# Fitting an antibody to a Planifilum fulgidum proteinase inhibitor

The surface this antibody Fv covers on the intracellular proteinase inhibitor of Planifilum fulgidum consists mostly of strands, with a short helical segment. It mixes hydrophobic side chains and glycines with scattered charges.

Target sequence: MAFRLTLENVGESPVRLTDQRARLSVGYLKEEQGVWEQELDALAGVTIPPGKSVQATATWRVDVPPGKYMVFLKGLTFSADGKQKLQDVGLGLFFVP

Starting Fv: VH: QVQLVQSGAELKKPGSSVKVSCKASGYNFTKSYMNWVKQAPGQGLEWIGRIDPDTGETHYNQDFKDKATLTVDKSTNTAYMELSSLRSEDTAVYYCARTALLILRDWGQGTLVTVSS VL: DIQMTQSPSTLSASVGDRVTITCKASENVNENLSWYQQKPGKAPKLLIYGADFRATGVPSRFSGSGSGTDFTLTISSLQPDDFATYYCGQGRYQPITFGQGTKVEVK

Predicted starting complex, target first:
Amino acid sequence: MAFRLTLENVGESPVRLTDQRARLSVGYLKEEQGVWEQELDALAGVTIPPGKSVQATATWRVDVPPGKYMVFLKGLTFSADGKQKLQDVGLGLFFVP
Amino acid sequence: QVQLVQSGAELKKPGSSVKVSCKASGYNFTKSYMNWVKQAPGQGLEWIGRIDPDTGETHYNQDFKDKATLTVDKSTNTAYMELSSLRSEDTAVYYCARTALLILRDWGQGTLVTVSS
Amino acid sequence: DIQMTQSPSTLSASVGDRVTITCKASENVNENLSWYQQKPGKAPKLLIYGADFRATGVPSRFSGSGSGTDFTLTISSLQPDDFATYYCGQGRYQPITFGQGTKVEVK
């Protein structure tokens, strides 16, 4: 399974992602457990100007039971308007056949 | 089996501070965020913020950033919330809650903080 | 911040009734929606997560549905143990936000 993540700066100030690597995480909803995680090197240290985007990709060799799964971004750290922030973001749910 | 055990009820005067503890067991303490939630008497639930126990990094609800301070002690698997400059509207039950998959899965029993002159 | 609006605020019902509680998010939260039950003097208890998954030990009379902005909790046949206050909460974005609650009380 291939993931393509796009982070868009919809604000009016530049967004600087820190050198800490955010992680793309997958969890199994039935068991409430994380099952896979990958650091997103492409996001580390990137500056996103207003109205612009950065992309990151990850590939997961699916090795889990059929069922419903969550994909989410974990530990996204950035600065905007001179302030540092950290956020986790639910990206969606999907089925593994 | 996950358990979150909070410190006992507190009776405080306006202007003072209070530190509520939440001792975690039954999971890897550094692998899940710890959240704090306020419930004023007869009111709903309000998210205060969360802390990453691995790094100590915090994220606060804007309404609480000047009121609450979240810390952890990894050696005792304990999370703390300190409320400063207490006022009567800070009277509430405060819960710790563990994040699993962006869900507040496991909750402590709550700590009543009463602010009265 | 995402505002969560529950309906109704209070619901009077009898044992055996079908109870429906709705929750509307001000923005798309995908299926990152949970339902909690709270009884007086007790912590909230997770009932439903991922919009439609029952947490461990939750009776099958509880079900959730919805995606995006509109969500429903249904109790198919109300039991005496189900008189409580119910909250929805979204987990897609921080700050995590909750509905104002729905109190289900004896008719």

Numbering is sequential along each chain. All structures here, and all gains, losses and neutral effects, are computational estimates rather than measurements. Each variant is built on and compared with the template, the best design so far, and its mutations carry forward only if it becomes the new template.

## Around target D88 and V89

Variant 1 is heavy-chain R50N/light-chain F53L. The arginine forms a salt bridge with target D88, and the phenylalanine rests against target L29 and K68. Predicted affinity decreases. No reliable bound structure emerges, so neither mutation can be singled out.

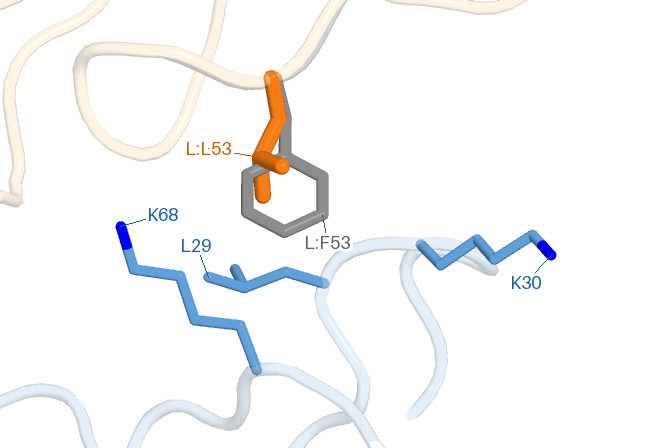
Light-chain F53L, overlaid on the earlier pose, with the old side chain gray, the new one orange, and target L29, K30 and K68 blue. Dashes in these pictures mark polar contacts in a single prediction; some don't hold up in repeat predictions, and the text doesn't count them.

Variant 2, light-chain Y93L, replaces a CDR-L3 tyrosine lying against target V89. Computed binding goes down. The leucine's placement is uncertain, leaving the cause unclear.

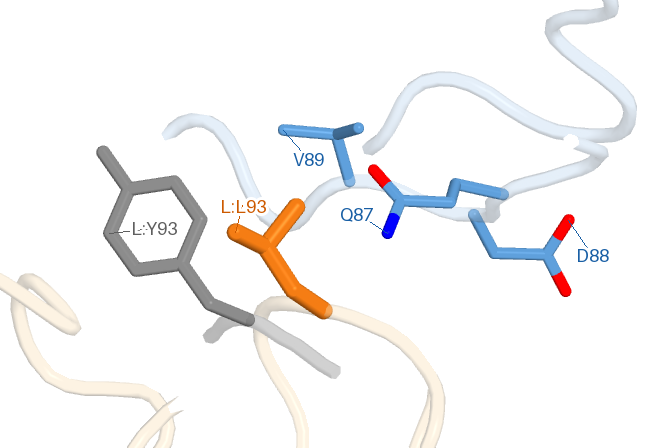
Light-chain Y93L beside target Q87, D88 and V89.

Variant 3, heavy-chain R50S/light-chain E31M, changes the arginine paired with target D88 and a glutamate that grazes target K68 and L93. The pair is predicted to weaken binding. The modelled complex is too uncertain to show why.

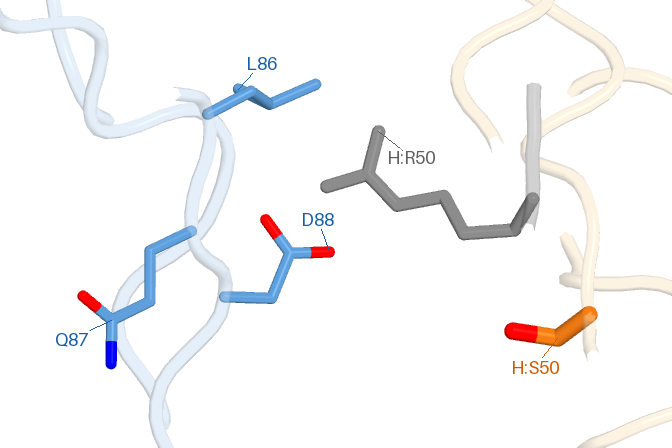
Heavy-chain R50S beside target L86, Q87 and D88.

## The patch around target M70 and K68

Variant 4 is light-chain N32F/Y93L. The asparagine only brushes target M70, G90 and L93, while the tyrosine contacts target V89. Predicted affinity increases, and this becomes the template. The phenylalanine covers target M70 and G90 through L93, and the leucine meets target Q87 and V89. Since Y93L alone is unfavorable, N32F appears responsible, probably because glycines leave room for a flat ring among hydrophobic neighbors.

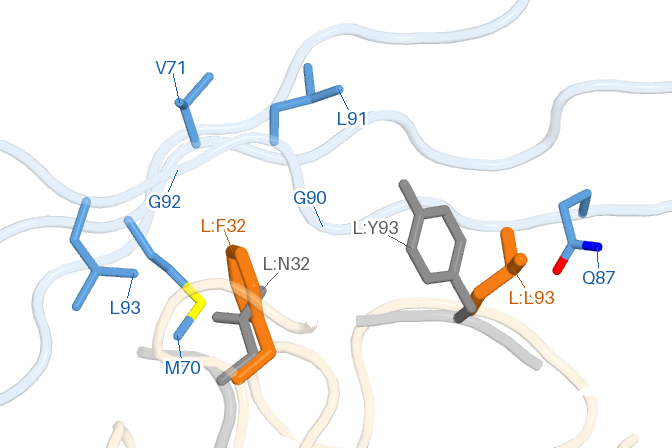
Light-chain N32F/Y93L with target M70, Q87 and G90 through L93.

Variant 5, light-chain G50K/D52L, alters a glycine at the edge of target K68 and L93 and an aspartate salt-bridged to K68. Computed binding goes down sharply. No dependable structure results, but removing an acid and adding a lysine near target K68 plausibly turns attraction into repulsion.

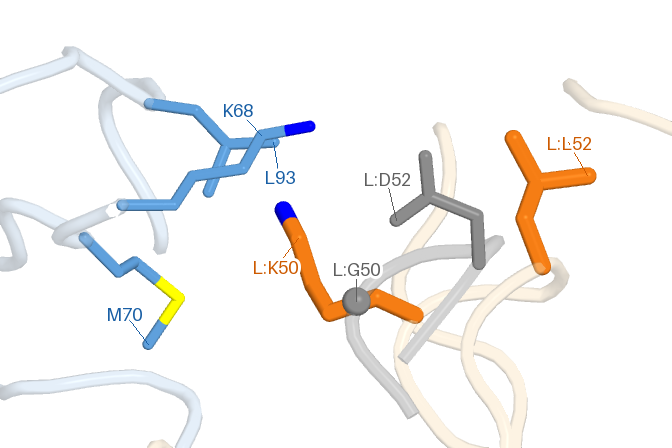
Light-chain G50K/D52L near target K68, M70 and L93.

Variant 6 is heavy-chain L101K/light-chain R92N. The leucine nestles among target G27, E32, Q33, M70 and F72, and the arginine hydrogen-bonds to the backbone of target G90. Predicted affinity decreases. The lysine bonds to the backbone of target Y28 and E31 but leaves Q33 and F72, while the asparagine lacks the backbone-to-backbone bond with G90. The new polar contacts may not repay these losses.

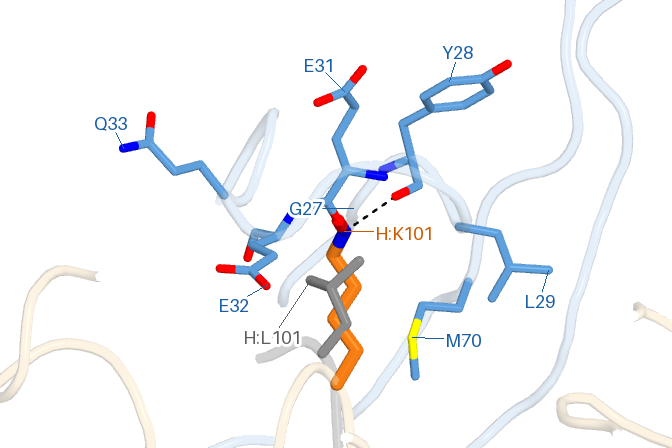
Heavy-chain L101K among target G27, Y28, E31, E32 and M70.

Variant 7, light-chain E31M/F32W, changes the glutamate, now salt-bridged to target K68, and the ring covering target M70 and G90 through L93. It is predicted to weaken binding. Methionine cannot keep the bridge, and tryptophan reaches target F72 at the expense of L91 through L93. Either loss could matter.

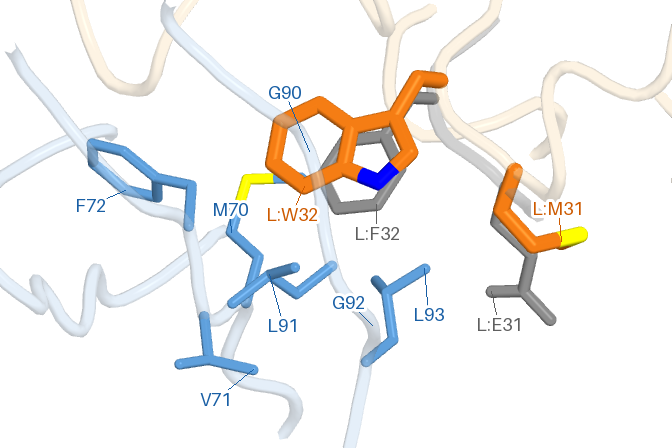
Light-chain E31M/F32W with target M70, F72 and G90 through L93.

Variant 8, light-chain F32N/A55R, replaces that same ring and an alanine that skims target E32. Computed binding goes down. The asparagine holds only target G90, and the arginine remains marginal to target E32, so lost hydrophobic coverage is the likelier cause.

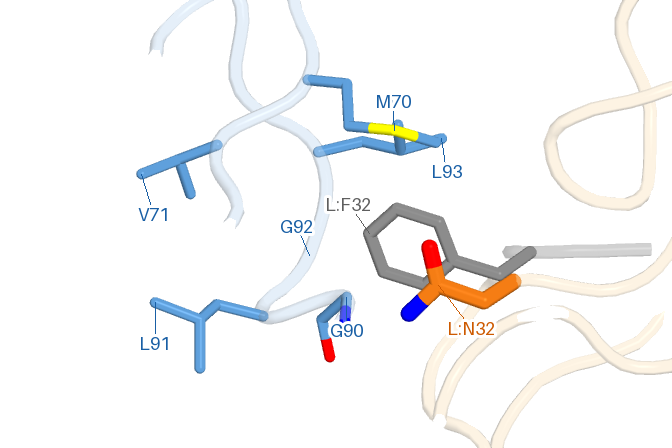
Light-chain F32N facing target M70 and G90 through L93.

## The heavy-chain loops at target F72, L86 and E32

Variant 9 is heavy-chain L102H/light-chain D52E. The leucine touches target F72, and the aspartate pairs with target K68. Predicted affinity decreases. Histidine keeps F72 and adds target D88, but the glutamate loses the salt bridge, suggesting that length matters there as well as charge. A more polar neighbor for F72 may also cost something.

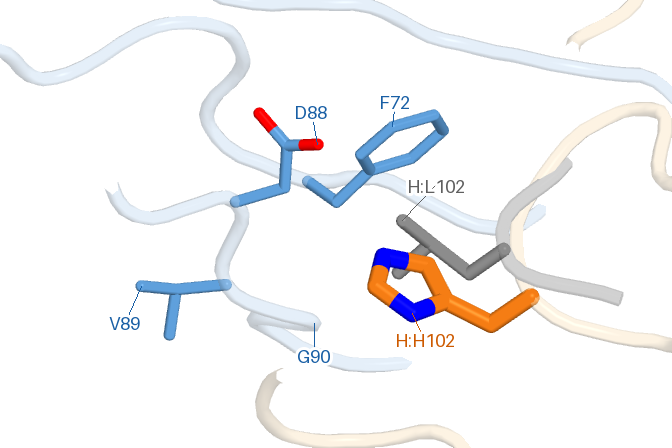
Heavy-chain L102H near target F72 and D88.

Variant 10, heavy-chain E57N, shortens and neutralizes a CDR-H2 residue hydrogen-bonded to target Q20. The mutation is predicted to strengthen binding and enters the template. Asparagine makes only glancing contact with target Q20 and L86, but heavy-chain R50 and light-chain Q94 gain hydrogen bonds to the backbone of target L86 and D88, respectively. The benefit may be indirect, with neighbors settling against this strand.

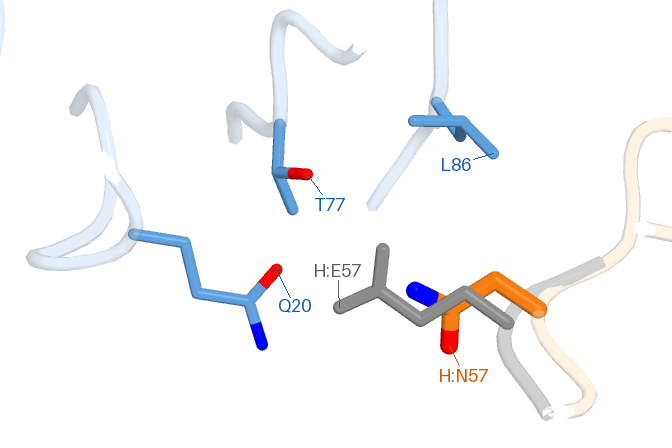
Heavy-chain E57N with target Q20, T77 and L86.

Variant 11, heavy-chain L102Y/R105N, replaces the leucine on target F72 and an arginine salt-bridged to target E32. Predicted affinity decreases steeply. Tyrosine contacts target M70 and F72, asparagine hydrogen-bonds to E32, and heavy-chain L101 loses target E32 and Q33. The missing charge, crowding by the ring, or both could be responsible.

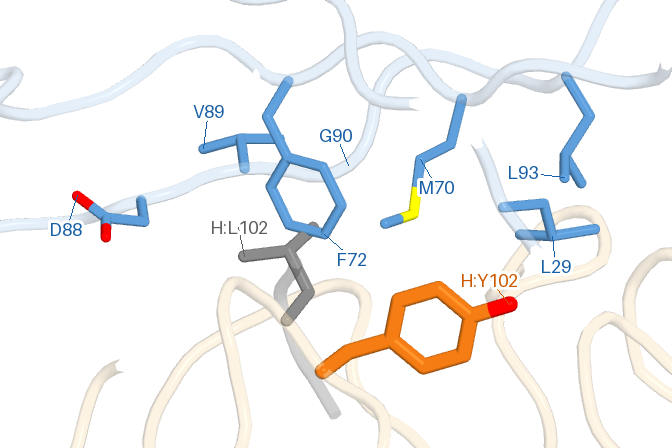
Heavy-chain L102Y near target M70 and F72.

Variant 12, heavy-chain I103R/light-chain A55K, changes two residues without any lasting target contact. Computed binding goes up, and both mutations are kept. The arginine forms a salt bridge with target E32, which the lysine just reaches, and the backbone of light-chain G50 gains a hydrogen bond to target K68. Extra positive charge around E32 probably helps.

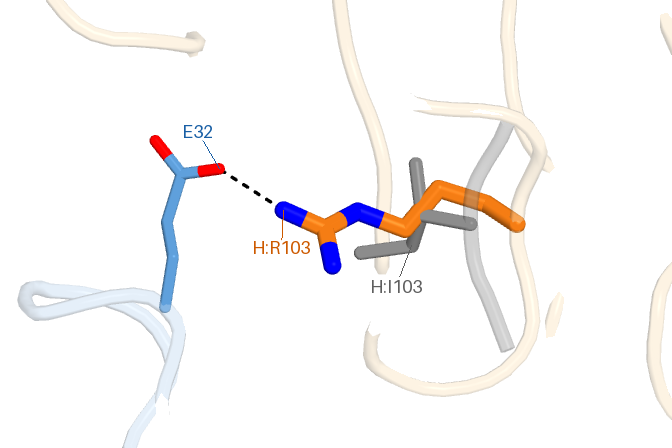
Heavy-chain I103R beside target E32.

Variant 13 is heavy-chain R50I/light-chain L33V. The arginine pairs with target D88 and bonds to the backbone of target L86, while the leucine has no stable target contact. Predicted affinity increases, making this the template. Isoleucine merely grazes L86, valine stays off the target, and heavy-chain N57 and H59 lose packing against L86. The contacts do not explain the gain, but the D88 bridge is evidently dispensable in this setting.

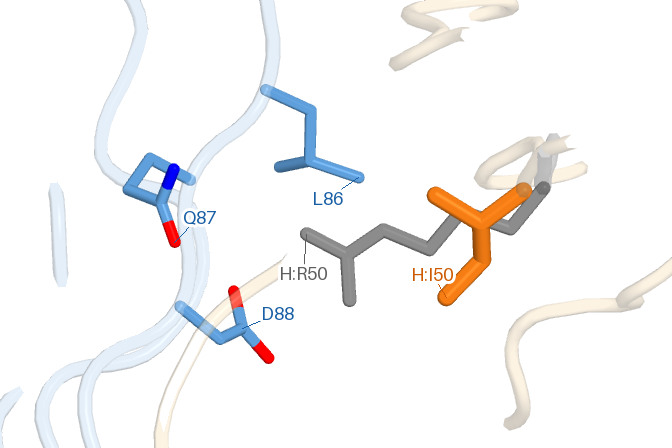
Heavy-chain R50I beside target L86, Q87 and D88.

## Target L29 and the strand from K85 to L93

Variant 14, light-chain N30M/F53Y, alters an asparagine bordering target G90 through G92 and a ring resting on target L29 and K30. Computed binding is essentially unchanged, so the template stays. Methionine meets target L91, and tyrosine preserves the ring's contacts, suggesting some tolerance at these sites.

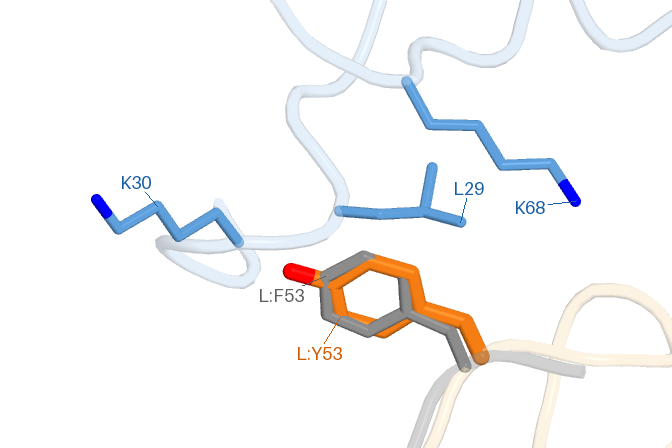
Light-chain F53Y with target L29, K30 and K68.

Variant 15, heavy-chain L102P/light-chain E31I, replaces the leucine on target F72 and the glutamate paired with target K68. The combination is predicted to weaken binding. Proline touches target M70 and F72, and isoleucine touches target L93. The glutamate's bridge is gone, as is the one from heavy-chain R103 to target E32, perhaps because proline reshapes CDR-H3.

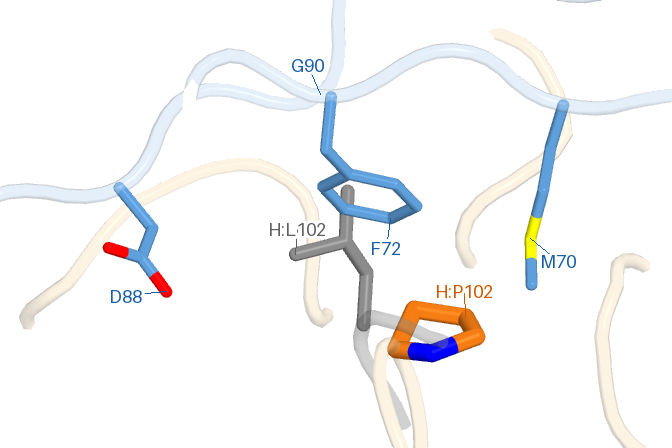
Heavy-chain L102P near target M70, F72, D88 and G90.

Variant 16 is heavy-chain H59M/light-chain F32S. The histidine lies against target K85 and bonds to the backbone of L86, while the phenylalanine spans target M70 and G90 through L93. Computed binding goes down a long way. Methionine contacts L86 without the hydrogen bond, and serine scarcely reaches M70. Uncovering the hydrophobic patch likely contributes, as in variant 8.

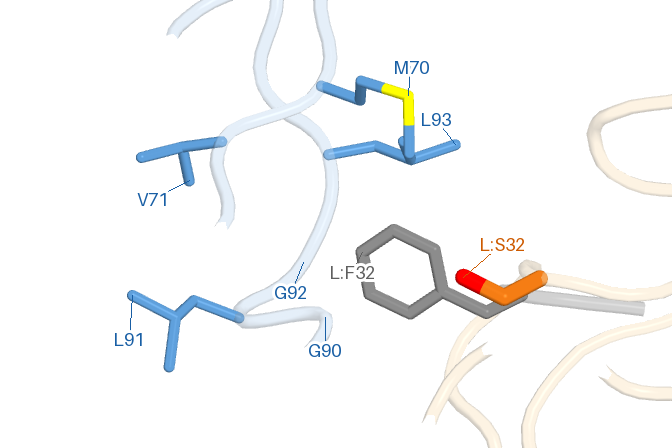
Light-chain F32S facing target M70 and G90 through L93.

Variant 17 is heavy-chain T58L/light-chain T56R. The first threonine bonds backbone-to-backbone with target L86, and the second skims target E32. Predicted affinity holds about level, and the template is retained. Leucine keeps the bond, as expected for a main-chain interaction, and arginine only brushes target E31.

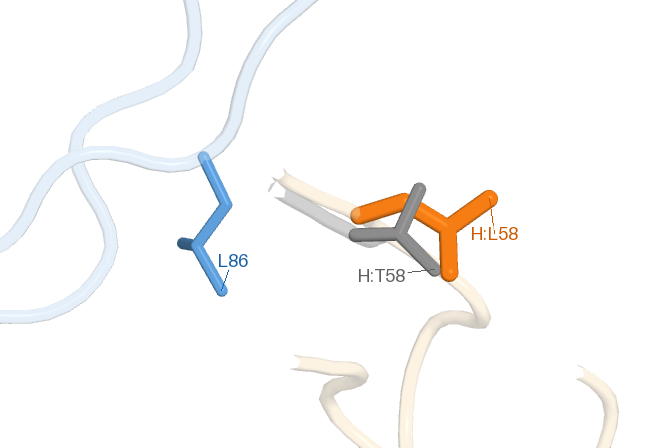
Heavy-chain T58L beside target L86.

## The interface as a whole

The best design is variant 13, with predicted affinity far above that of the start. It carries heavy-chain R50I/E57N/I103R and light-chain N32F/L33V/A55K/Y93L.

Final Fv: VH: QVQLVQSGAELKKPGSSVKVSCKASGYNFTKSYMNWVKQAPGQGLEWIGIIDPDTGNTHYNQDFKDKATLTVDKSTNTAYMELSSLRSEDTAVYYCARTALLRLRDWGQGTLVTVSS VL: DIQMTQSPSTLSASVGDRVTITCKASENVNEFVSWYQQKPGKAPKLLIYGADFRKTGVPSRFSGSGSGTDFTLTISSLQPDDFATYYCGQGRLQPITFGQGTKVEVK

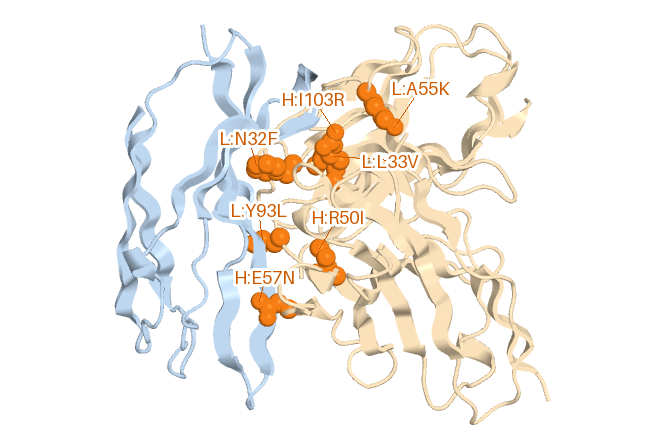
The final complex, with the target pale blue, the binder pale orange, and side chains that differ from the start as orange spheres.

The predictions favor a hydrophobic center flanked by complementary charges. Phenylalanine at light-chain position 32 covers target M70 and G90 through L93, while heavy-chain L101 and L102 meet target F72. Positive side chains suit target E32, as supplied by heavy-chain R103 and R105, and acidic ones suit target K68, as supplied by light-chain E31 and D52.

Around these, the favored design places the aromatic light-chain Y49 and F53 on target L29. Heavy-chain T58 and H59 and light-chain R92 and Q94 hydrogen-bond to the target strand from L86 to G90. Asparagine is preferred to glutamate at heavy-chain position 57, and heavy-chain position 50 need not be charged.

The predictions disfavor variants that shrink or enlarge light-chain F32, disturb the acids facing target K68, remove the charge of heavy-chain R105, or replace heavy-chain L101 or L102 with polar, aromatic or proline residues. These warnings come from paired mutations, so each individual penalty remains an inference.